# Side-chain replacements in a minibinder against a Neoarthrinium moseri EthD domain-containing protein

The starting design was an 89-residue minibinder with two helices set against its target, an EthD domain-containing protein from Neoarthrinium moseri. All structures and outcomes came from computational prediction, with nothing measured in the laboratory.

Target sequence: MSKLERVLRLAGTYRRSENLSEKQFYEYISGRHGVECAKIHAKYGVLKYQMAFNTASMRALADSMRISYRMDDHDVEIEYYFKDAAALVALSADKDFQALHIECLPYVQINKSTATMTWIEVYVDNGELVNISSEGKSLQPSFEEQSSVEPALPVANYHDDAGNA

Starting design: GRDPSEEDIERLRFLRKQFQQFQEAKDFYRNFFARLLADLKYSSRHGGSSSPSALDRVQELADNYMELFEEENKKLQREIRRLERKIRR

On the binder's first helix, F14, K17, Q18 and Q21 met the target loop around S17, N19 and L20, with the glutamines also reaching target P106. Binder F22, A25, F28 and Y29 lay along the target's helical surface from H101 to P106 and the nearby I110. From the second helix, binder L61, Y65, L68, F69 and E72 covered the stretch from target Q98 to L105, while binder V58 touched target P154.

## F69->N

Binder F69, on the second helix, rested against target I102 and L105. Relative to the starting design, F69->N lowered predicted affinity. The asparagine kept the contact with I102 but not L105, and the binder shifted, bringing its F22 onto target L105. A small amide may have covered this nonpolar patch less well than the ring. The mutant was dropped.

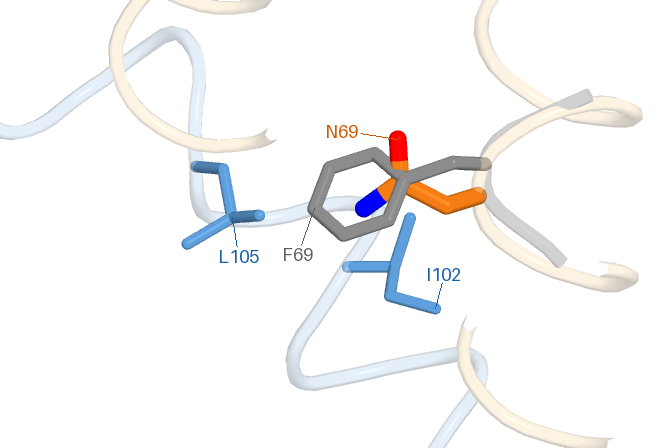
F69->N beside target I102 and L105, with the old side chain in gray, the new one in orange and target residues in blue. Here and below, any dashes link polar atoms that lie close in one sampled model; the text goes by what most predictions agree on, which may be fewer bonds.

## S50->W

Binder S50 sat in a loop, without consistent contact with the target. Following S50->W, the modelled complex was about as stable as before. The pose moved, but the tryptophan only grazed target V155, so it probably buried too little surface to matter. The starting design was retained.

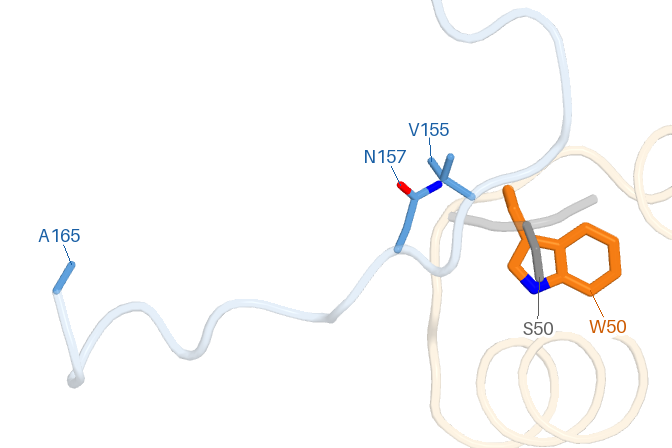
S50->W with target V155, N157 and A165.

## V58->K/N64->E

On the second helix, binder V58 lay against target P154, and binder N64 brushed target K95 and Q98. V58->K/N64->E left the binder far less sticky in the prediction, and it was discarded. The mutant could not be placed reliably on the target. A charge at the nonpolar proline contact may have been unfavorable, but the replacements were not tested separately.

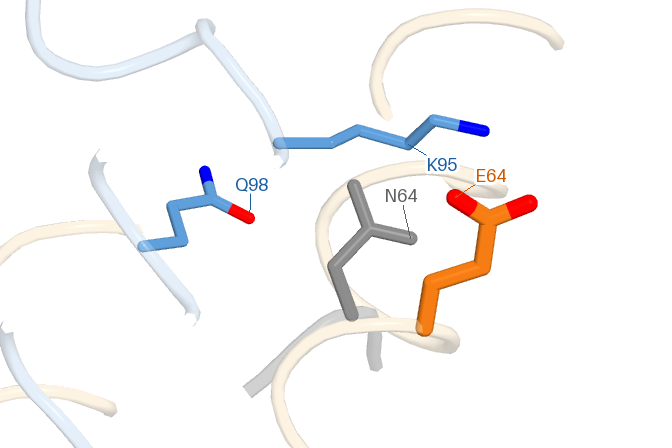
N64->E with target K95 and Q98.

## Q18->L/Q21->Y/L61->F

Binder Q18 and Q21 hydrogen-bonded to target N19 and S17, respectively, and both touched target P106. Binder L61 leaned on target Q98. For Q18->L/Q21->Y/L61->F, predicted binding was sharply down, with no dependable binding geometry. Lost polar contacts or crowding by the new rings could have contributed. None of these replacements was kept.

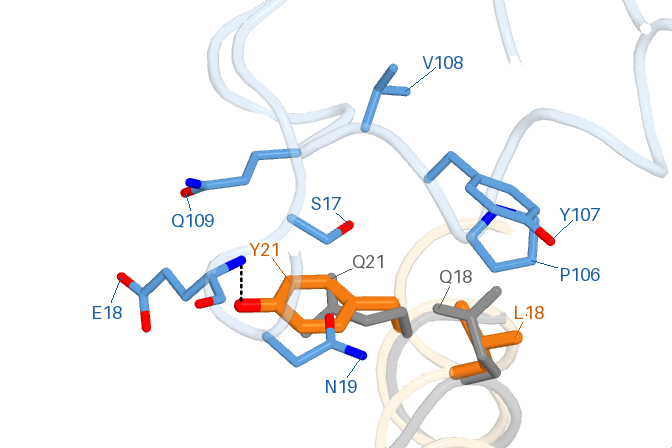
Q21->Y and Q18->L near target S17 to N19 and P106 to Q109.

## R13->A/K17->S/L61->R

Binder R13 had no regular partner on the target, K17 lay against target N19, and L61 met target Q98. With R13->A/K17->S/L61->R, the binder was expected to outbind the starting design, and this mutant became the best design so far.

Binder A13 remained out of contact, S17 still met target N19, and R61 lightly touched target S92 and Q98. The pose shifted, and binder S43 gained a hydrogen bond to the backbone of target V155. Shorter side chains beside the target loop may have allowed a better seating, although no single replacement could be credited.

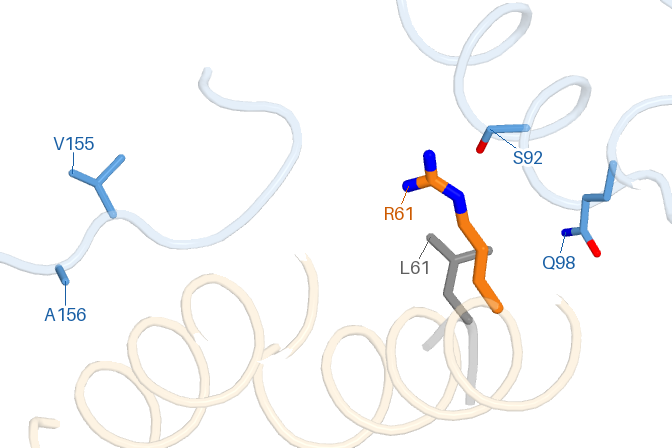
L61->R with target S92, Q98, V155 and A156.

## Y29->D/S43->D/Y65->E

Binder Y29 and Y65 each hydrogen-bonded to target H101. Y29 also covered target L105 and I110, and Y65 covered target Q98 and I102, while binder S43 bonded to the target V155 backbone. Against the best design so far, Y29->D/S43->D/Y65->E greatly reduced computed affinity, and no credible pose emerged. Carboxylates are costly to bury and would probably substitute poorly for rings on this largely nonpolar surface. The mutant was set aside.

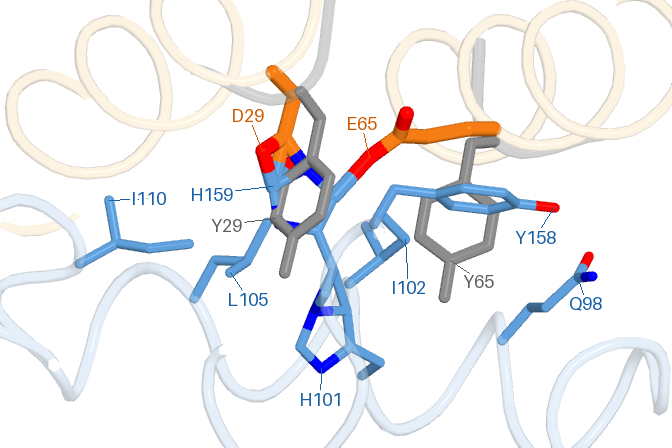
Y29->D and Y65->E with target Q98, H101, I102, L105, I110, Y158 and H159.

## Y29->F/Y42->P/Y65->F

This mutant again altered the binder tyrosines at target H101, along with Y42, which touched target A156 and Y158 and hydrogen-bonded to target D161. After Y29->F/Y42->P/Y65->F, the predicted complex was much less stable, and the replacements were not adopted.

Binder F29 kept its nonpolar contacts, but F65 held only target I102, and neither could hydrogen-bond to H101. Binder P42 lost steady contact, and the pose shifted. The missing hydroxyls may have mattered, but a proline distorting the first helix was also a plausible cause.

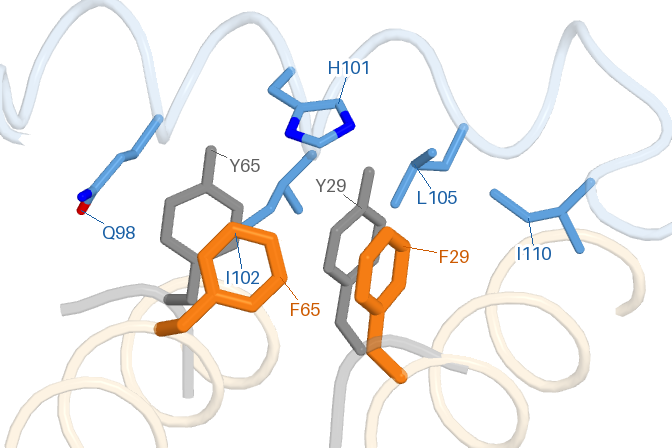
Y29->F and Y65->F with target Q98, H101, I102, L105 and I110.

## F69->E

Binder F69 still sat against target I102 and L105. F69->E made the binder neither appreciably more nor less sticky in the model, and it was not carried forward. The glutamate only skimmed I102, while binder F22 reached target L105 and binder E72 settled on I102. Binder Y29 lost its hydrogen bond to target H101.

Neighbors may have compensated for the ring. However, F22 had also reached L105 in the asparagine mutant, so the contacts did not clearly explain the differing outcomes.

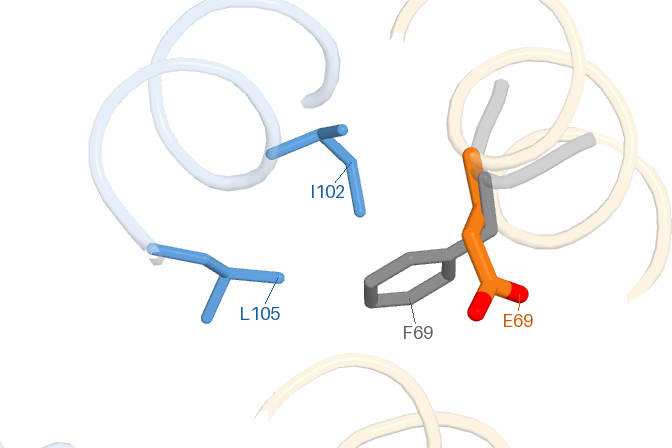
F69->E with target I102 and L105.

## F22->Y/F28->R

On the first helix, binder F22 rested on target I102 and P106, and binder F28 on target I110. Predicted binding for F22->Y/F28->R was far down, and the mutant was rejected.

Binder Y22 kept its packing and hydrogen-bonded to the backbone of target I102 and E103, while R28 still met I110. The pose shifted, and binder S43 lost its bond to target V155. The added polar groups may have cost more to bury than they repaid, although their effects could not be separated.

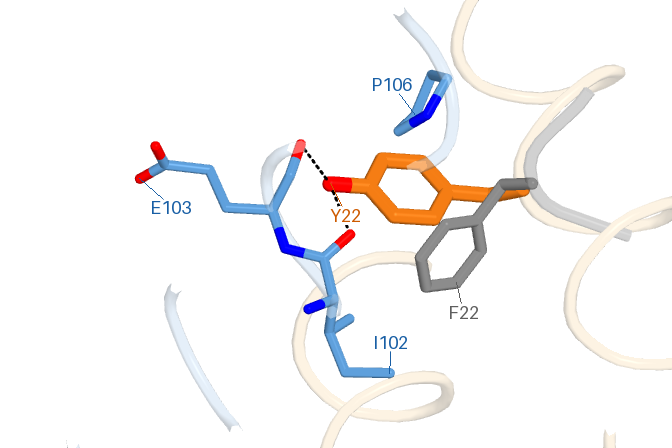
F22->Y with target I102, E103 and P106.

## Q18->E/F28->W/L36->F

Binder Q18 touched target P106, F28 lay on target I110, and L36 just reached target L153. Carrying Q18->E/F28->W/L36->F, the binder was expected to fall far short of the best design so far, which therefore stood. Its position on the target was uncertain. Either an acid beside the proline or the added aromatic bulk might have been responsible.

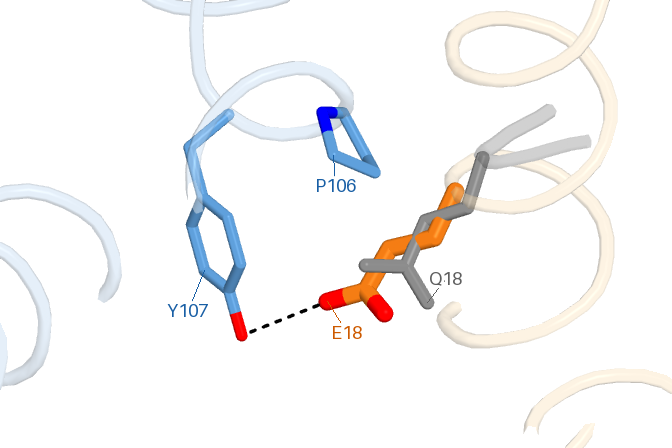
Q18->E with target P106 and Y107.

## F69->Y/E72->R

Binder F69 met target I102 and L105, and binder E72 made glancing contact with I102. Compared with the best design so far, F69->Y/E72->R lowered modelled affinity and was not retained. Binder Y69 touched I102 alone, R72 lay against target I102 and E103, and F22 again reached L105. Placing arginine near a target glutamate thus did not ensure a gain, and the contacts gave no clear cause for the decline.

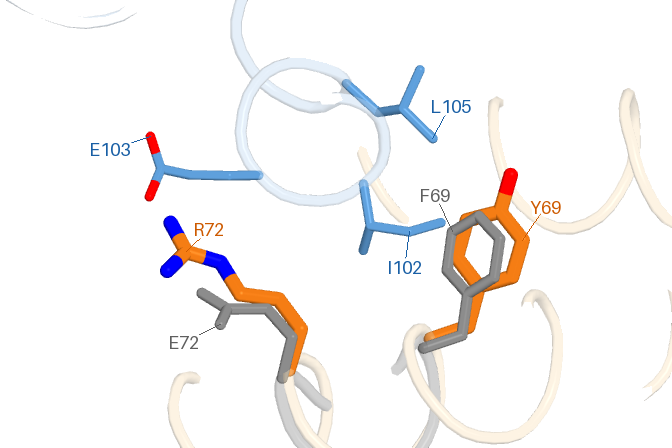
F69->Y and E72->R with target I102, E103 and L105.

## Q18->D

Binder Q18 lay against target P106. Following Q18->D, the computed complex was less stable, so glutamine was kept. The aspartate hydrogen-bonded to target N19 but left P106, as did binder Q21, and binder S17 lost its contact with target N19. A short, charged side chain probably gave up useful coverage of the proline.

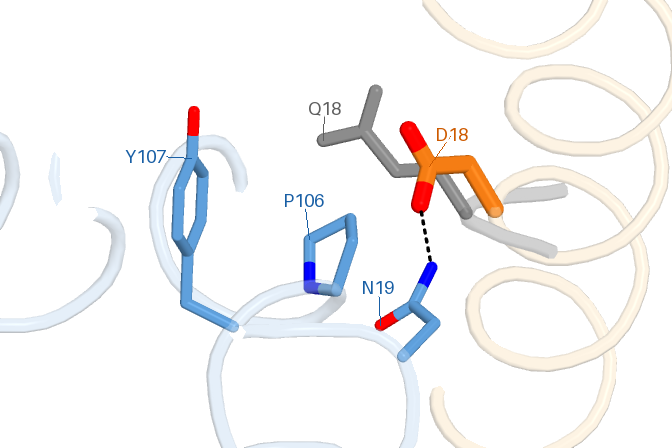
Q18->D with target N19, P106 and Y107.

## L40->M/L68->H

Binder L40 touched target P154, and binder L68 sat against target Q98, A99 and I102. L40->M/L68->H rendered the binder much less sticky in the prediction and was abandoned.

Binder M40 only brushed target A156. Binder H68 kept the leucine's partners and hydrogen-bonded to the target K95 backbone, but the pose moved and binder S43 lost its bond to target V155. A polar ring may have suited the A99 and I102 surface poorly, though losing the P154 contact could also have counted.

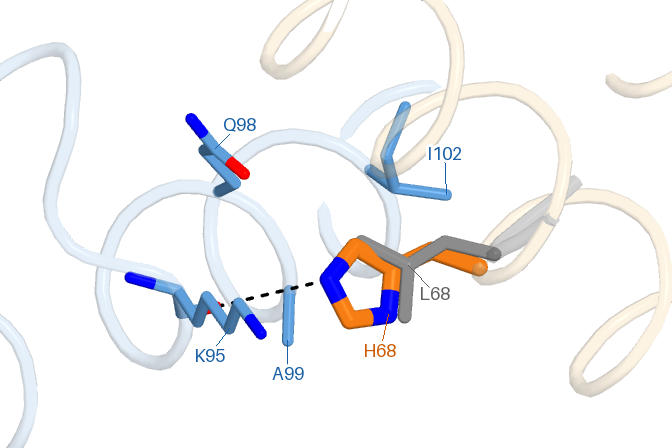
L68->H with target K95, Q98, A99 and I102.

## F14->A

Binder F14, early in the first helix, pressed against target L20. For F14->A, predicted binding was up, and this mutant became the best design so far.

The alanine only grazed target N19 and L20, but its neighbors rearranged. Binder S17 moved from target N19 to E18, binder Q21 moved from target P106 to Q109, and binder F22 gained target L105. The large ring may have kept the helix from settling against the target loop.

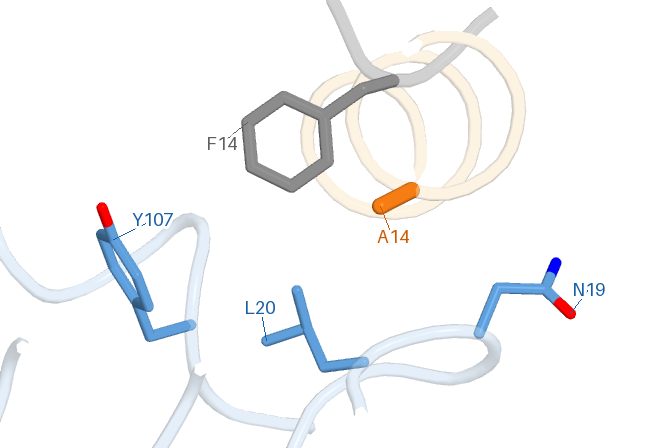
F14->A with target N19, L20 and Y107.

## E24->D/D39->N/Y65->L

Binder E24 lightly touched target I110 and N111, and binder D39 met target A156 and hydrogen-bonded to Y158. Binder Y65 spanned target Q98, H101 and I102, with a hydrogen bond to H101. With E24->D/D39->N/Y65->L, the binder was predicted to underperform the best design so far by a wide margin, and no reliable pose was found. Losing the tyrosine's ring and hydroxyl was a plausible cause, though not an isolated one. The mutant was discarded.

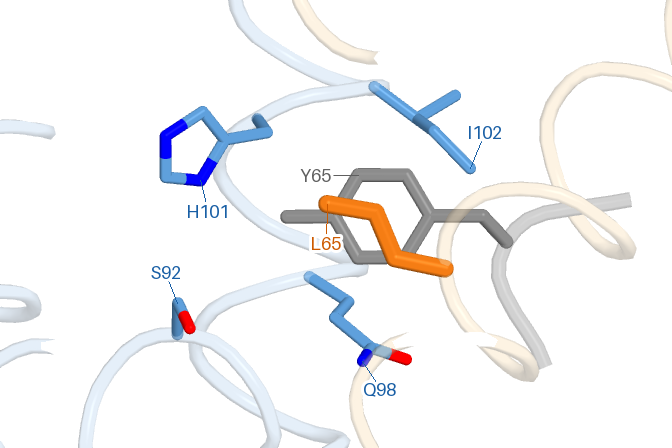
Y65->L with target S92, Q98, H101 and I102.

## Q18->M/Q21->E

Binder Q18 now touched target L20 and P106, and binder Q21 touched target S17 and Q109. Over the best design so far, Q18->M/Q21->E raised predicted affinity, and both replacements were kept.

Binder M18 lay against target P106 and Y107, while E21 retained the glutamine's partners. Binder D39 lost its contact with target A156 and its hydrogen bond to Y158. Methionine's long, flexible, nonpolar chain may have suited the proline and tyrosine rings, but the glutamate could have shared in the gain.

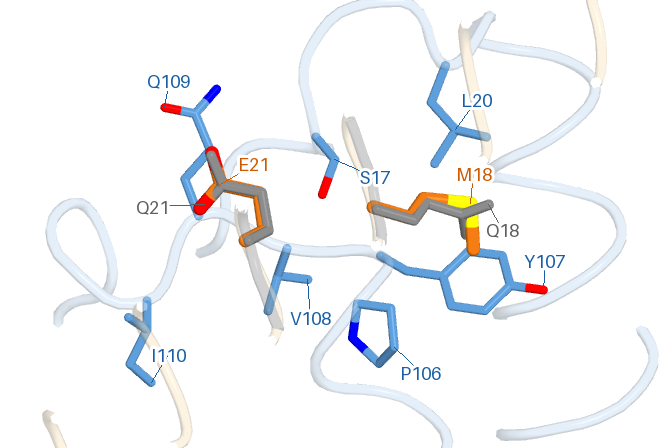
Q21->E and Q18->M with target S17, L20 and P106 to I110.

## The final design and the target's preferences

The best design overall carried R13->A/F14->A/K17->S/Q18->M/Q21->E/L61->R. It had a confidently modelled interface and was predicted to bind far better than the starting design.

Final design: GRDPSEEDIERLAALRSMFQEFQEAKDFYRNFFARLLADLKYSSRHGGSSSPSALDRVQERADNYMELFEEENKKLQREIRRLERKIRR

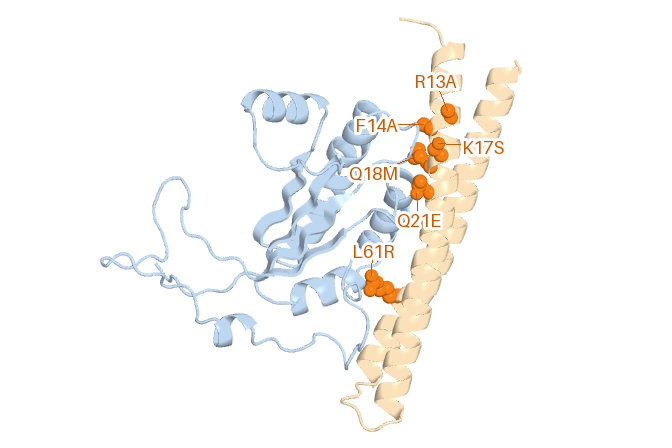
The whole final complex, with the target in pale blue, the binder in pale orange and side chains that differ from the start as orange spheres.

The predictions favored nonpolar coverage of target I102, L105, P106 and I110, supplied by binder F22, A25, F28, L68 and F69. They also favored keeping binder Y29 and Y65, which combined packing with hydrogen bonds to target H101. Support for most of these residues came from contacts and combined replacements. Binder position 69 tolerated glutamate, although nothing tried there improved on phenylalanine.

Beside the target loop from S17 to L20, the predictions favored small binder side chains, most clearly alanine at 14, with A13 and S17 supported only together with R61. Methionine at binder position 18, paired with E21, suited target P106 and Y107. At the rim of the final interface, binder E24 and N64 hydrogen-bonded to target N111 and Q98, respectively, and binder E60 formed a salt bridge with target K95.

The predictions argued against aspartate at binder position 18, asparagine at 69, and combinations that removed Y65 or put polar groups at 22, 28 or 68. A new hydrogen bond was not by itself a sign of stronger predicted binding, whereas removing bulk beside the target loop was favorable.